# A helical minibinder against ribonuclease VapC

The starting design was a 77-residue minibinder that lay against a largely helical face of ribonuclease VapC from Pseudomonadota. All structures and binding effects described here were computed, and none was measured.

Target sequence: MSAYIDTSALAKCYIREPRSLDVLDWVDAQDEVATSPLTLVEFRCVLARRRRAQQIDLQLERVALAEFDRDVQATAWRIQQDASSLFVEARQLIDLIPELPLRALDALHLAYARHYGAVSFATADKHQADAARALGIPVFTFY

Starting binder sequence: RRRRSMRSALQDRFDRAAAALRSGINDDDSRAIVRYLLHWFPPDDDDSSSSDDDDDDDDEAQLRRVLRRFERFRNRN

Computed backbone of the complex, before any changes:
């Protein structure tokens, strides 16, 4: 049984922030934690944005990325496979909850989680949490 | 096959930092992993000694403080 983690919560595993230890404990309580290939790109962007904002330096950016890559290679995360229908499924999710401000990448994370039957969804983003709840997915929050 | 836990990933980082300390912290990668662990487990003010004279012991003392914090983290309920 796989839980799903989005980039906002996963980033707390690599840069110390409020709730980081809670995310580590949550991850270790799961049989399997999945994320999507989007996370590979988004996490790189998170690190770069924090470095540009001077919240982390170049050395910390480099090590955090290297440790994430090590963890992927060591199977800490299951990177879910693309499926040809995922973009259409993500578009349909926007139709299902049109009152919420669901961004394209937020919808894709939910589509990956739903397509592969995630038993829960972990996020540190309030809008993502609201969207996951609206779709009936059990949510763990780390904001 | 069982996935790597986050606690196991942290243990590996500490093991690499300890090995770097034993070999001398003289390259950028060794310094980087030690500083990464200090980012995660910063020293408490109570862990500071009054000693001002330990240039070589500074990194070793910092690593020992980090190891103590990691052991407490690992042992949490």
């Amino acid at each position: 049984m796989s839980a799903y983690i989005d980039t906002s919560a996963l980033a707390k595993c690599y840069i110390r922030e409020p709730r980081s230890l809670d995310v580590l404990d949550w991850v270790d309580a799961q049989d399997e934690v999945a994320t999507s290939p989007l996370t590979l790109v988004e996490f790189r962007c998170v690190l770069a944005r924090r470095r540009r904002a001077q919240q982390i330096d170049l050395q910390l950016e480099r090590v955090a990325l290297a440790e994430f890559d090590r963890d992927v290679q060591a199977t800490a995360w299951r990177i879910q496979q693309d499926a040809s229908s995922l973009f259409v499924e993500a578009r349909q999710l926007i139709d299902l909850i049109p009152e919420l401000p669901l961004r394209a990448l937020d919808a894709l994370h939910l589509a990956y989680a739903r397509h592969y039957g995630a038993v829960s969804f972990a996020t540190a983003d309030k809008h993502q949490a609201d969207a996951a709840r609206a779709l009936g997915i059990p949510v763990f929050t780390f904001y | 096959r069982r996935r790597r836990s986050m606690r196991s990933a942290l243990q590996d980082r500490f093991d690499r930092a300890a090995a770097a300390l034993r070999s001398g912290i003289n390259d950028d990668d060794s310094r980087a992993i030690v500083r990464y662990l200090l980012h995660w487990f910063p020293p408490d003010d109570d862990d500071s000694s009054s000693s001002d004279d330990d240039d070589d012991d500074d990194d070793e003392a910092q690593l020992r403080r980090v190891l103590r914090r990691f052991e407490r983290f690992r042992n949490r309920n």

The binder's N-terminal loop and first helix met an acidic surface, where its Arg7 paired with target Asp25 and its Arg13 with target Glu67 and Asp71. Binder Met6 lay against target Leu24, Val27, Asp28 and Trp77. The second helix placed Tyr36, His39 and Trp40 near the target's Tyr14–Arg16 segment, and Phe73 of the third helix rested on target Leu21. Each step mutated the running best, initially this design, and was compared with it.

## The second helix

The first step was Trp40Met, and the variant's affinity was estimated to be higher than that of the starting design. The tryptophan had packed against target Cys13 through Arg16, Ser20 and Leu24, and had hydrogen-bonded to the Tyr14 backbone. Methionine covered only Tyr14, Ile15 and Arg16, while the position kept its main-chain hydrogen bond to Arg16.

Elsewhere, binder Arg3 reached target Glu32, Arg7 formed a salt bridge with target Asp28, and Pro42 settled against target Arg16. A slimmer, flexible side chain may have let the rest of the binder seat more comfortably than the rigid indole had. Met40 was carried forward.

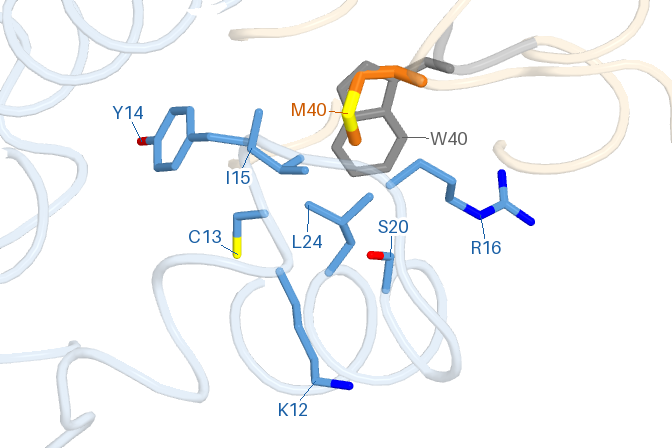
Trp40Met beside target Tyr14, Ile15 and Arg16, with the old side chain in gray, the new one in orange and target residues in blue. Dashes in these pictures mark polar contacts in a single prediction; the description keeps to bonds found in a majority of the models.

Next came Tyr36Gly, whose predicted effect on binding was a reduction. Tyrosine had hydrogen-bonded to the backbone of target Tyr14 and packed against that residue, Leu60, Val63 and Ala64. Glycine only grazed Leu60 and Val63, although binder Met40 gained contact with target Cys13. The site probably needed a ring to cover its nonpolar surface and a hydroxyl to reach the backbone. Glycine may also have loosened the helix.

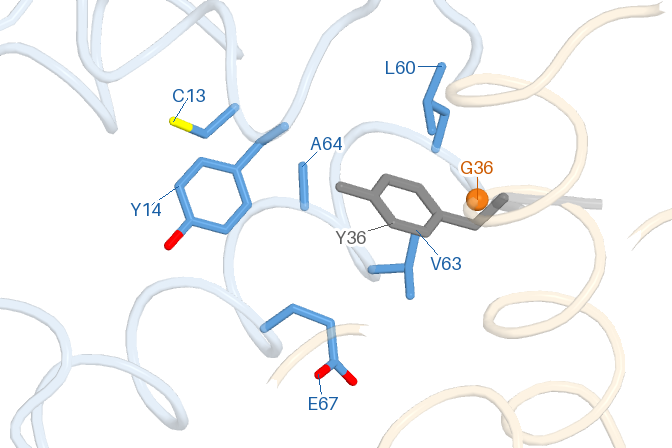
Tyr36Gly among target Tyr14, Leu60, Val63 and Ala64.

## The N-terminal loop and other edges

The third step combined Arg4Tyr and Asp29Tyr, and the variant was predicted to bind about as well as the running best. Tyr4 lay on target Ala74 and Ala76, as the arginine had. In the second helix, Tyr29 gave up the aspartate's salt bridge with target Arg62 for packing on Val63 and a hydrogen bond to Glu67. Binder Arg3 lost touch with target Glu32. Gains and losses may have balanced, and neither mutation was kept.

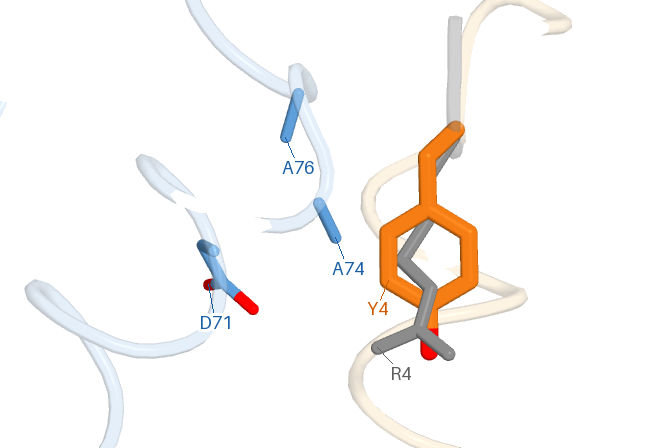
Arg4Tyr near target Asp71, Ala74 and Ala76.

With Arg1His, estimated affinity stayed close to that of the running best. Neither residue made a lasting contact from the tip of the chain. A salt bridge between binder Arg76 and target Asp25 disappeared without evident cost, and Arg1 was retained.

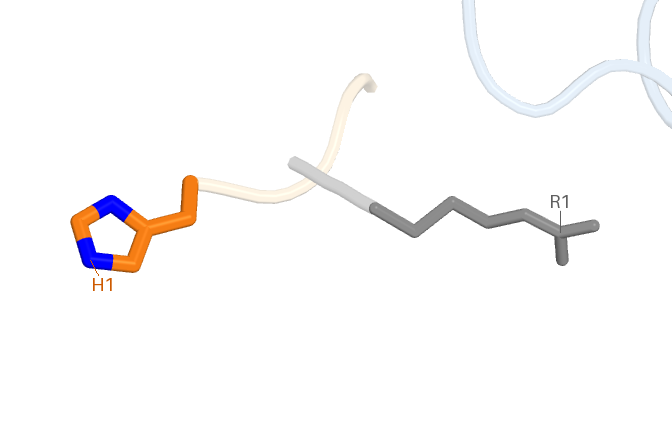
Arg1His, with the old binder laid onto the new pose and no target residue near enough to draw.

Arg3Lys and Ser5Asn together reduced predicted binding. Arg3 had hydrogen-bonded to the backbone of target Val27, Gln30 and Asp31 and packed on Val27 and Glu32, whereas lysine found no stable partner. Position 5 merely went from brushing target Asp28 to brushing Ala76. Binder Phe41 gained packing on target Leu21, but Arg4 left target Ala76, Met6 lost its main-chain bond to Asp28, and Arg7 its salt bridge to Asp25.

Arginine's broad guanidinium group can donate hydrogen bonds to several carbonyls in an arrangement that lysine's amine cannot readily copy. That made Arg3Lys the likelier cause, though neither mutation was tried alone.

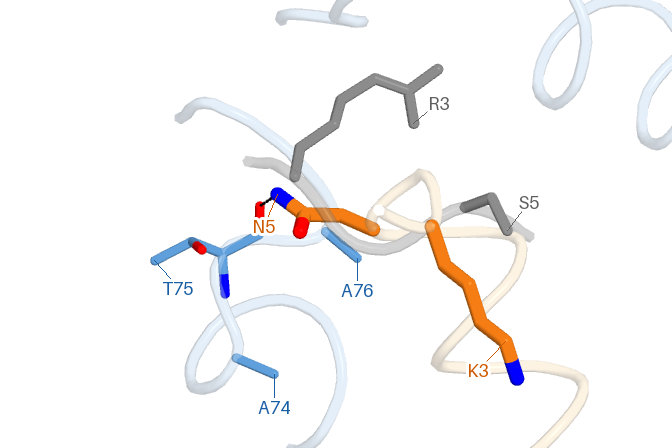
Arg3Lys and Ser5Asn near target Ala74, Thr75 and Ala76, with the old binder laid onto the new pose.

In the loop after the second helix, Pro42Asp gave a variant that was expected to bind worse. Proline had packed against target Arg16. Aspartate made a main-chain hydrogen bond to it, but no salt bridge. Binder Phe41 moved onto target Leu21 and Leu24, while Arg3 lost its hold on Val27 and Arg4 left Ala76. Proline's rigid ring may have set a loop shape on which distant contacts depended.

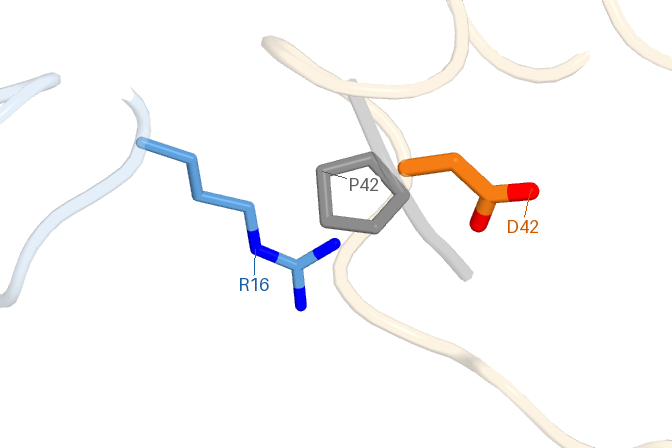
Pro42Asp beside target Arg16.

## The first helix and peripheral sites

The seventh step paired Ser5His with Arg7Leu, and estimated affinity fell below that of the running best. His5 packed on target Ala76. Leu7 lay against target Asp28, but the arginine's salt bridges to Asp25 and Asp28 were gone, as was the position's main-chain bond to Asp28.

Binder Arg4 took up a salt bridge with target Asp28 and Leu10 reached target Leu24, while Arg3 lost its contacts with Val27 and Gln30. Replacing a cation with hydrocarbon beside acidic residues was a plausible cause, although His5 may have contributed.

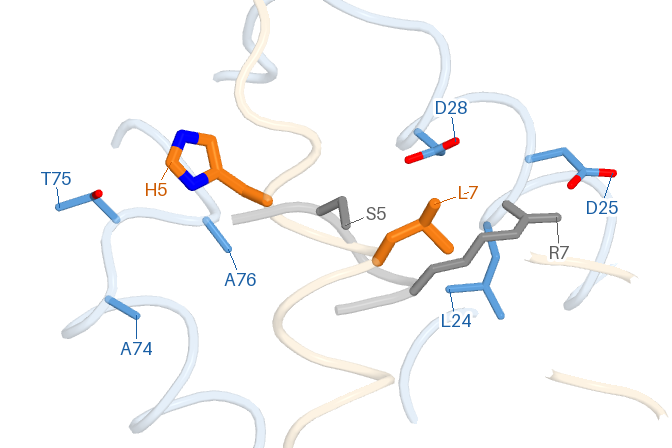
Arg7Leu and Ser5His near target Asp25, Asp28 and Ala76.

Ala9Leu and Asp59Val followed, and their joint effect on predicted binding was an improvement. Alanine had scarcely reached target Asp71, whereas leucine packed against it. Position 59, in the third helix, made no lasting contact as either residue. Binder Arg3 left target Glu32, and Arg4 left target Ala76.

Leucine may have filled spare room at the interface, and valine may have helped indirectly by thinning a highly acidic stretch of the binder. Their contributions could not be separated, and both were carried forward.

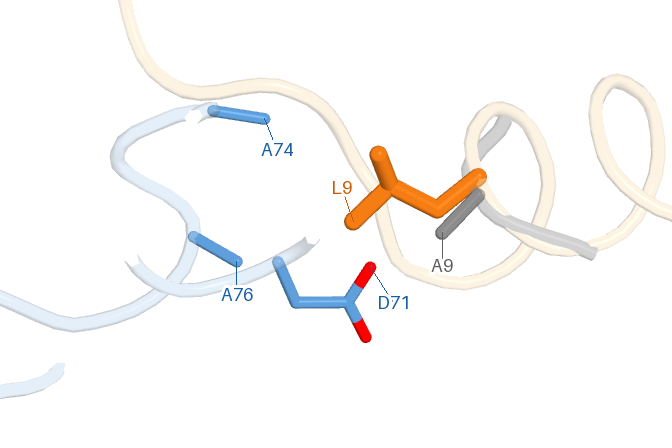
Ala9Leu beside target Asp71, Ala74 and Ala76.

The Met6Gln variant was predicted to bind about the same as this new running best. Glutamine preserved the packing on target Leu24, Val27 and Asp28 and the main-chain bond to Asp28, losing only Trp77. A flexible side chain of similar length apparently sufficed, even with a polar tip. Met6 stayed.

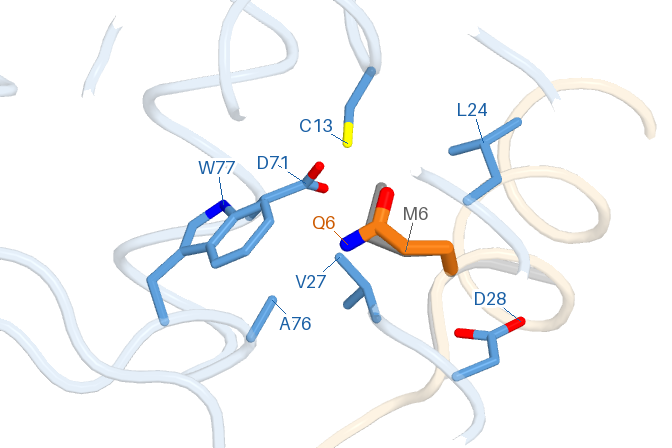
Met6Gln among target Leu24, Val27, Asp28 and Trp77.

Leu38Arg likewise left estimated affinity close to that of the running best. Although it belonged to the second helix, position 38 did not engage the target as either residue, which probably explained its tolerance of a charge. The mutation was not kept.

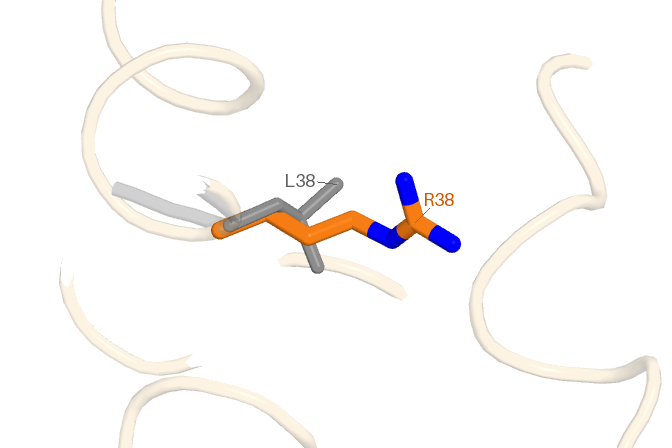
Leu38Arg, with no target residue near enough to draw.

## Around target Leu21 and Asp28

The eleventh step joined Phe41Ala with Phe73Val and produced a large reduction in predicted binding. Phe73 had packed on target Leu21 and Leu24, and valine made no lasting contact. Phe41 had only brushed target Arg16 and Leu21, and alanine brushed Arg16 alone.

The binder shifted on the target. Its Met6 moved onto target Ala76 and its Leu9 onto Leu24 and Trp77, while Arg3 lost its contacts with Val27 and Gln30. Removing both rings may have disturbed the binder's own packing as well as the interface, but this step could not divide the blame.

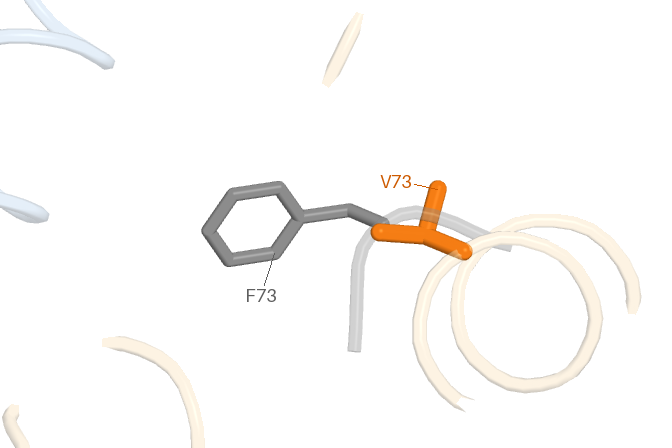
Phe73Val, with the old binder laid onto the new pose and no target residue near enough to draw.

Back in the N-terminal loop, the Arg4Pro variant was expected to bind much like the running best. Proline packed on target Ala74 and Ala76, which arginine by now only grazed. The closer fit brought no clear benefit, suggesting a permissive position, and it was not adopted.

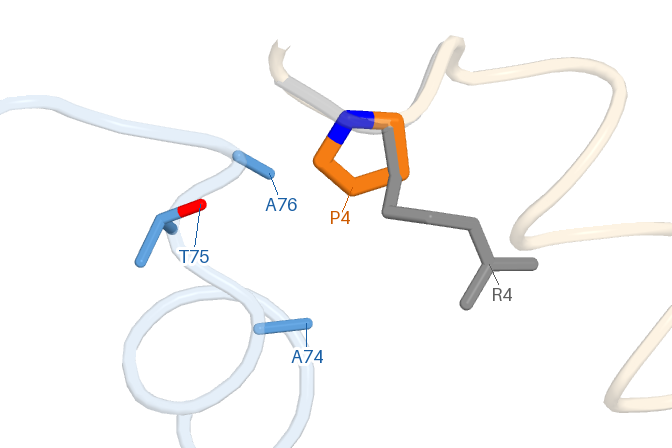
Arg4Pro beside target Ala74, Thr75 and Ala76.

For Ser5Thr, estimated affinity was again near that of the running best. Threonine's extra methyl group turned a glancing touch on target Asp28 into packing, evidently too small a change to matter. Ser5 remained.

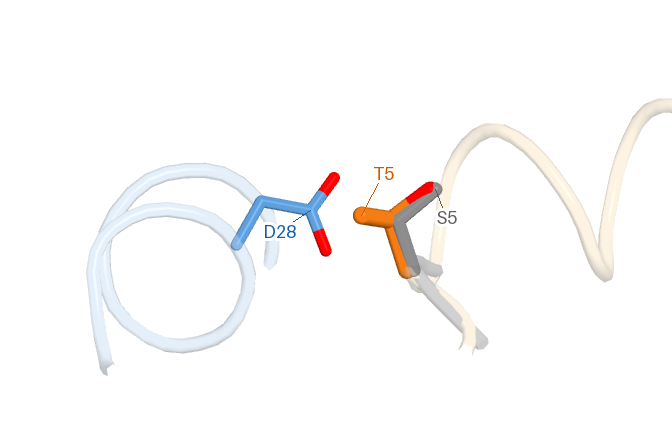
Ser5Thr beside target Asp28.

Phe41Ala was then made alone, and it greatly reduced predicted binding. Alanine made a main-chain hydrogen bond to target Arg16, in place of phenylalanine's light touch on Arg16 and Leu21. Binder Pro42 moved from target Arg16 to Leu21, and His39 lost its packing on target Ile15.

Such modest direct contacts did not explain so large a loss. The ring may instead have supported the binder's loop and the end of its second helix. Since Phe41Ala was this damaging by itself, the earlier double mutant did not establish what Phe73Val cost.

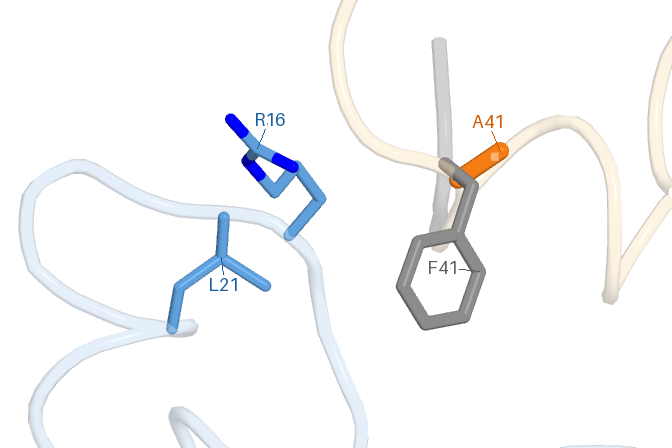
Phe41Ala near target Arg16 and Leu21.

## Connecting loops and the rim

The Asp58Thr variant was modelled as binding about as well as the running best. This loop position had no stable target contact before or after, and removing its charge made no evident difference. The mutation was set aside.

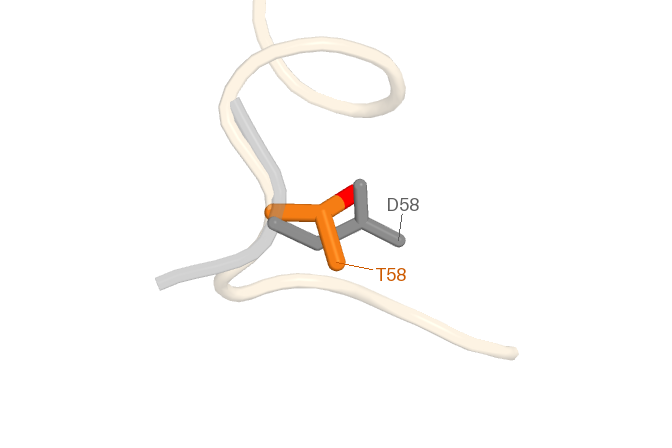
Asp58Thr, with no target residue near enough to draw.

Asn26Gly also had an estimated affinity close to that of the running best. The loop between the first two helices apparently tolerated glycine's flexibility at a position that did not engage the target in either form. Asn26 was retained.

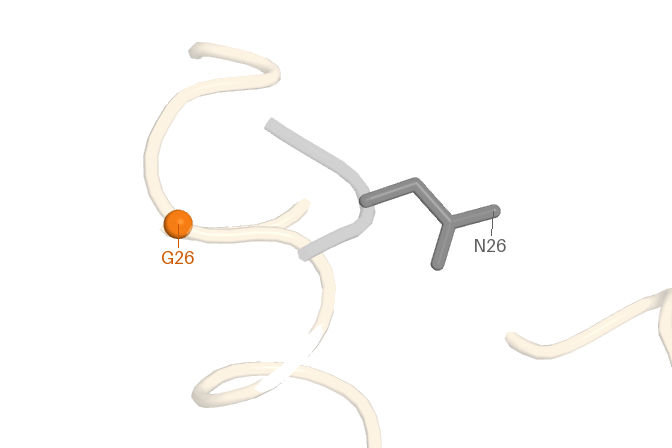
Asn26Gly, with the old binder laid onto the new pose and no target residue near enough to draw.

Ser5Thr returned alongside Arg35Ala, and the predicted effect on binding was neutral. Thr5 again packed on target Asp28. Ala35 surrendered the arginine's salt bridge with target Asp57 and its hydrogen bond to Gln59. Because Ser5Thr alone had been neutral, these polar contacts appeared dispensable, perhaps because water competed well for them. The pair was not kept.

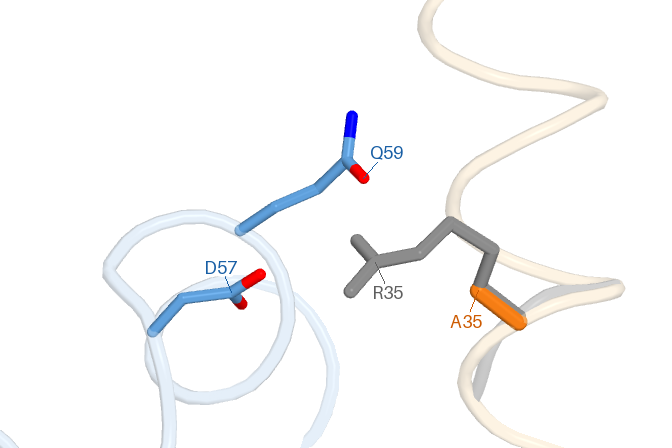
Arg35Ala near target Asp57 and Gln59.

Combining Arg4Pro with Met6Gln gave a variant expected to bind about the same as the running best. Pro4 packed on target Ala74 and Ala76, and Gln6 kept methionine's contacts except that with target Trp77. The mutations behaved together as they had separately, and neither was adopted.

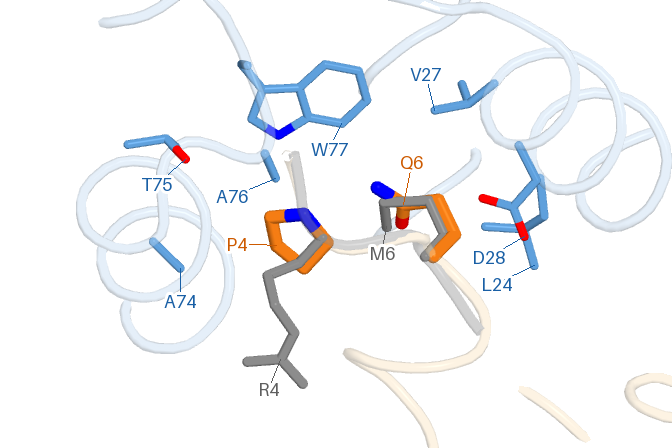
Met6Gln and Arg4Pro near target Leu24, Val27, Asp28, Ala74 and Ala76.

## The whole interface

The best design overall carried Trp40Met, Ala9Leu and Asp59Val. It was predicted to bind far better than the starting design, and its interface was modelled with confidence.

Final binder sequence: RRRRSMRSLLQDRFDRAAAALRSGINDDDSRAIVRYLLHMFPPDDDDSSSSDDDDDDDVEAQLRRVLRRFERFRNRN

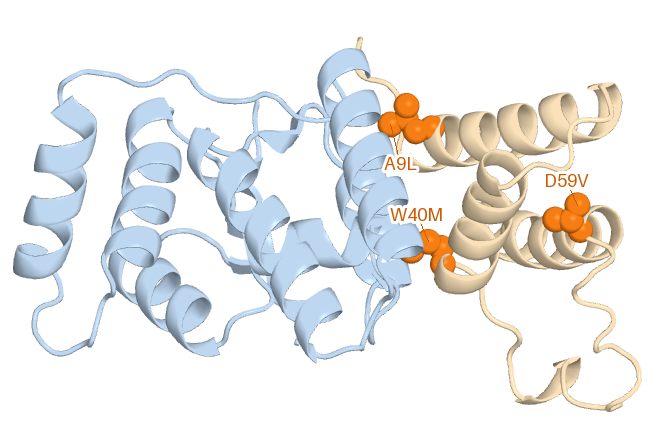
The final complex, with the target in pale blue, the binder in pale orange and the side chains that differ from the start as orange spheres.

Around the target's Tyr14–Arg16 segment, the predictions favored tyrosine at binder position 36, flexible methionine over tryptophan at 40, and a following loop with phenylalanine at 41 and proline at 42. On the acidic surface, they favored arginine at 3 for the backbone of target Val27, Gln30 and Asp31, and at 7 for Asp25 and Asp28, though both inferences rested on paired mutations. Leu9, against target Asp71, was favored in company with Val59.

Binder Arg13, Arg16 and His39 also contacted the target but went untested, and the value of Phe73 on target Leu21 and Leu24 remained unresolved. Positions 1, 4, 6, 26, 35, 38 and 58 tolerated the replacements tried, as position 5 tolerated threonine. The predictions argued against stripping the rings from 36 or 41, putting aspartate at 42, or assuming that lysine could stand in for arginine at 3.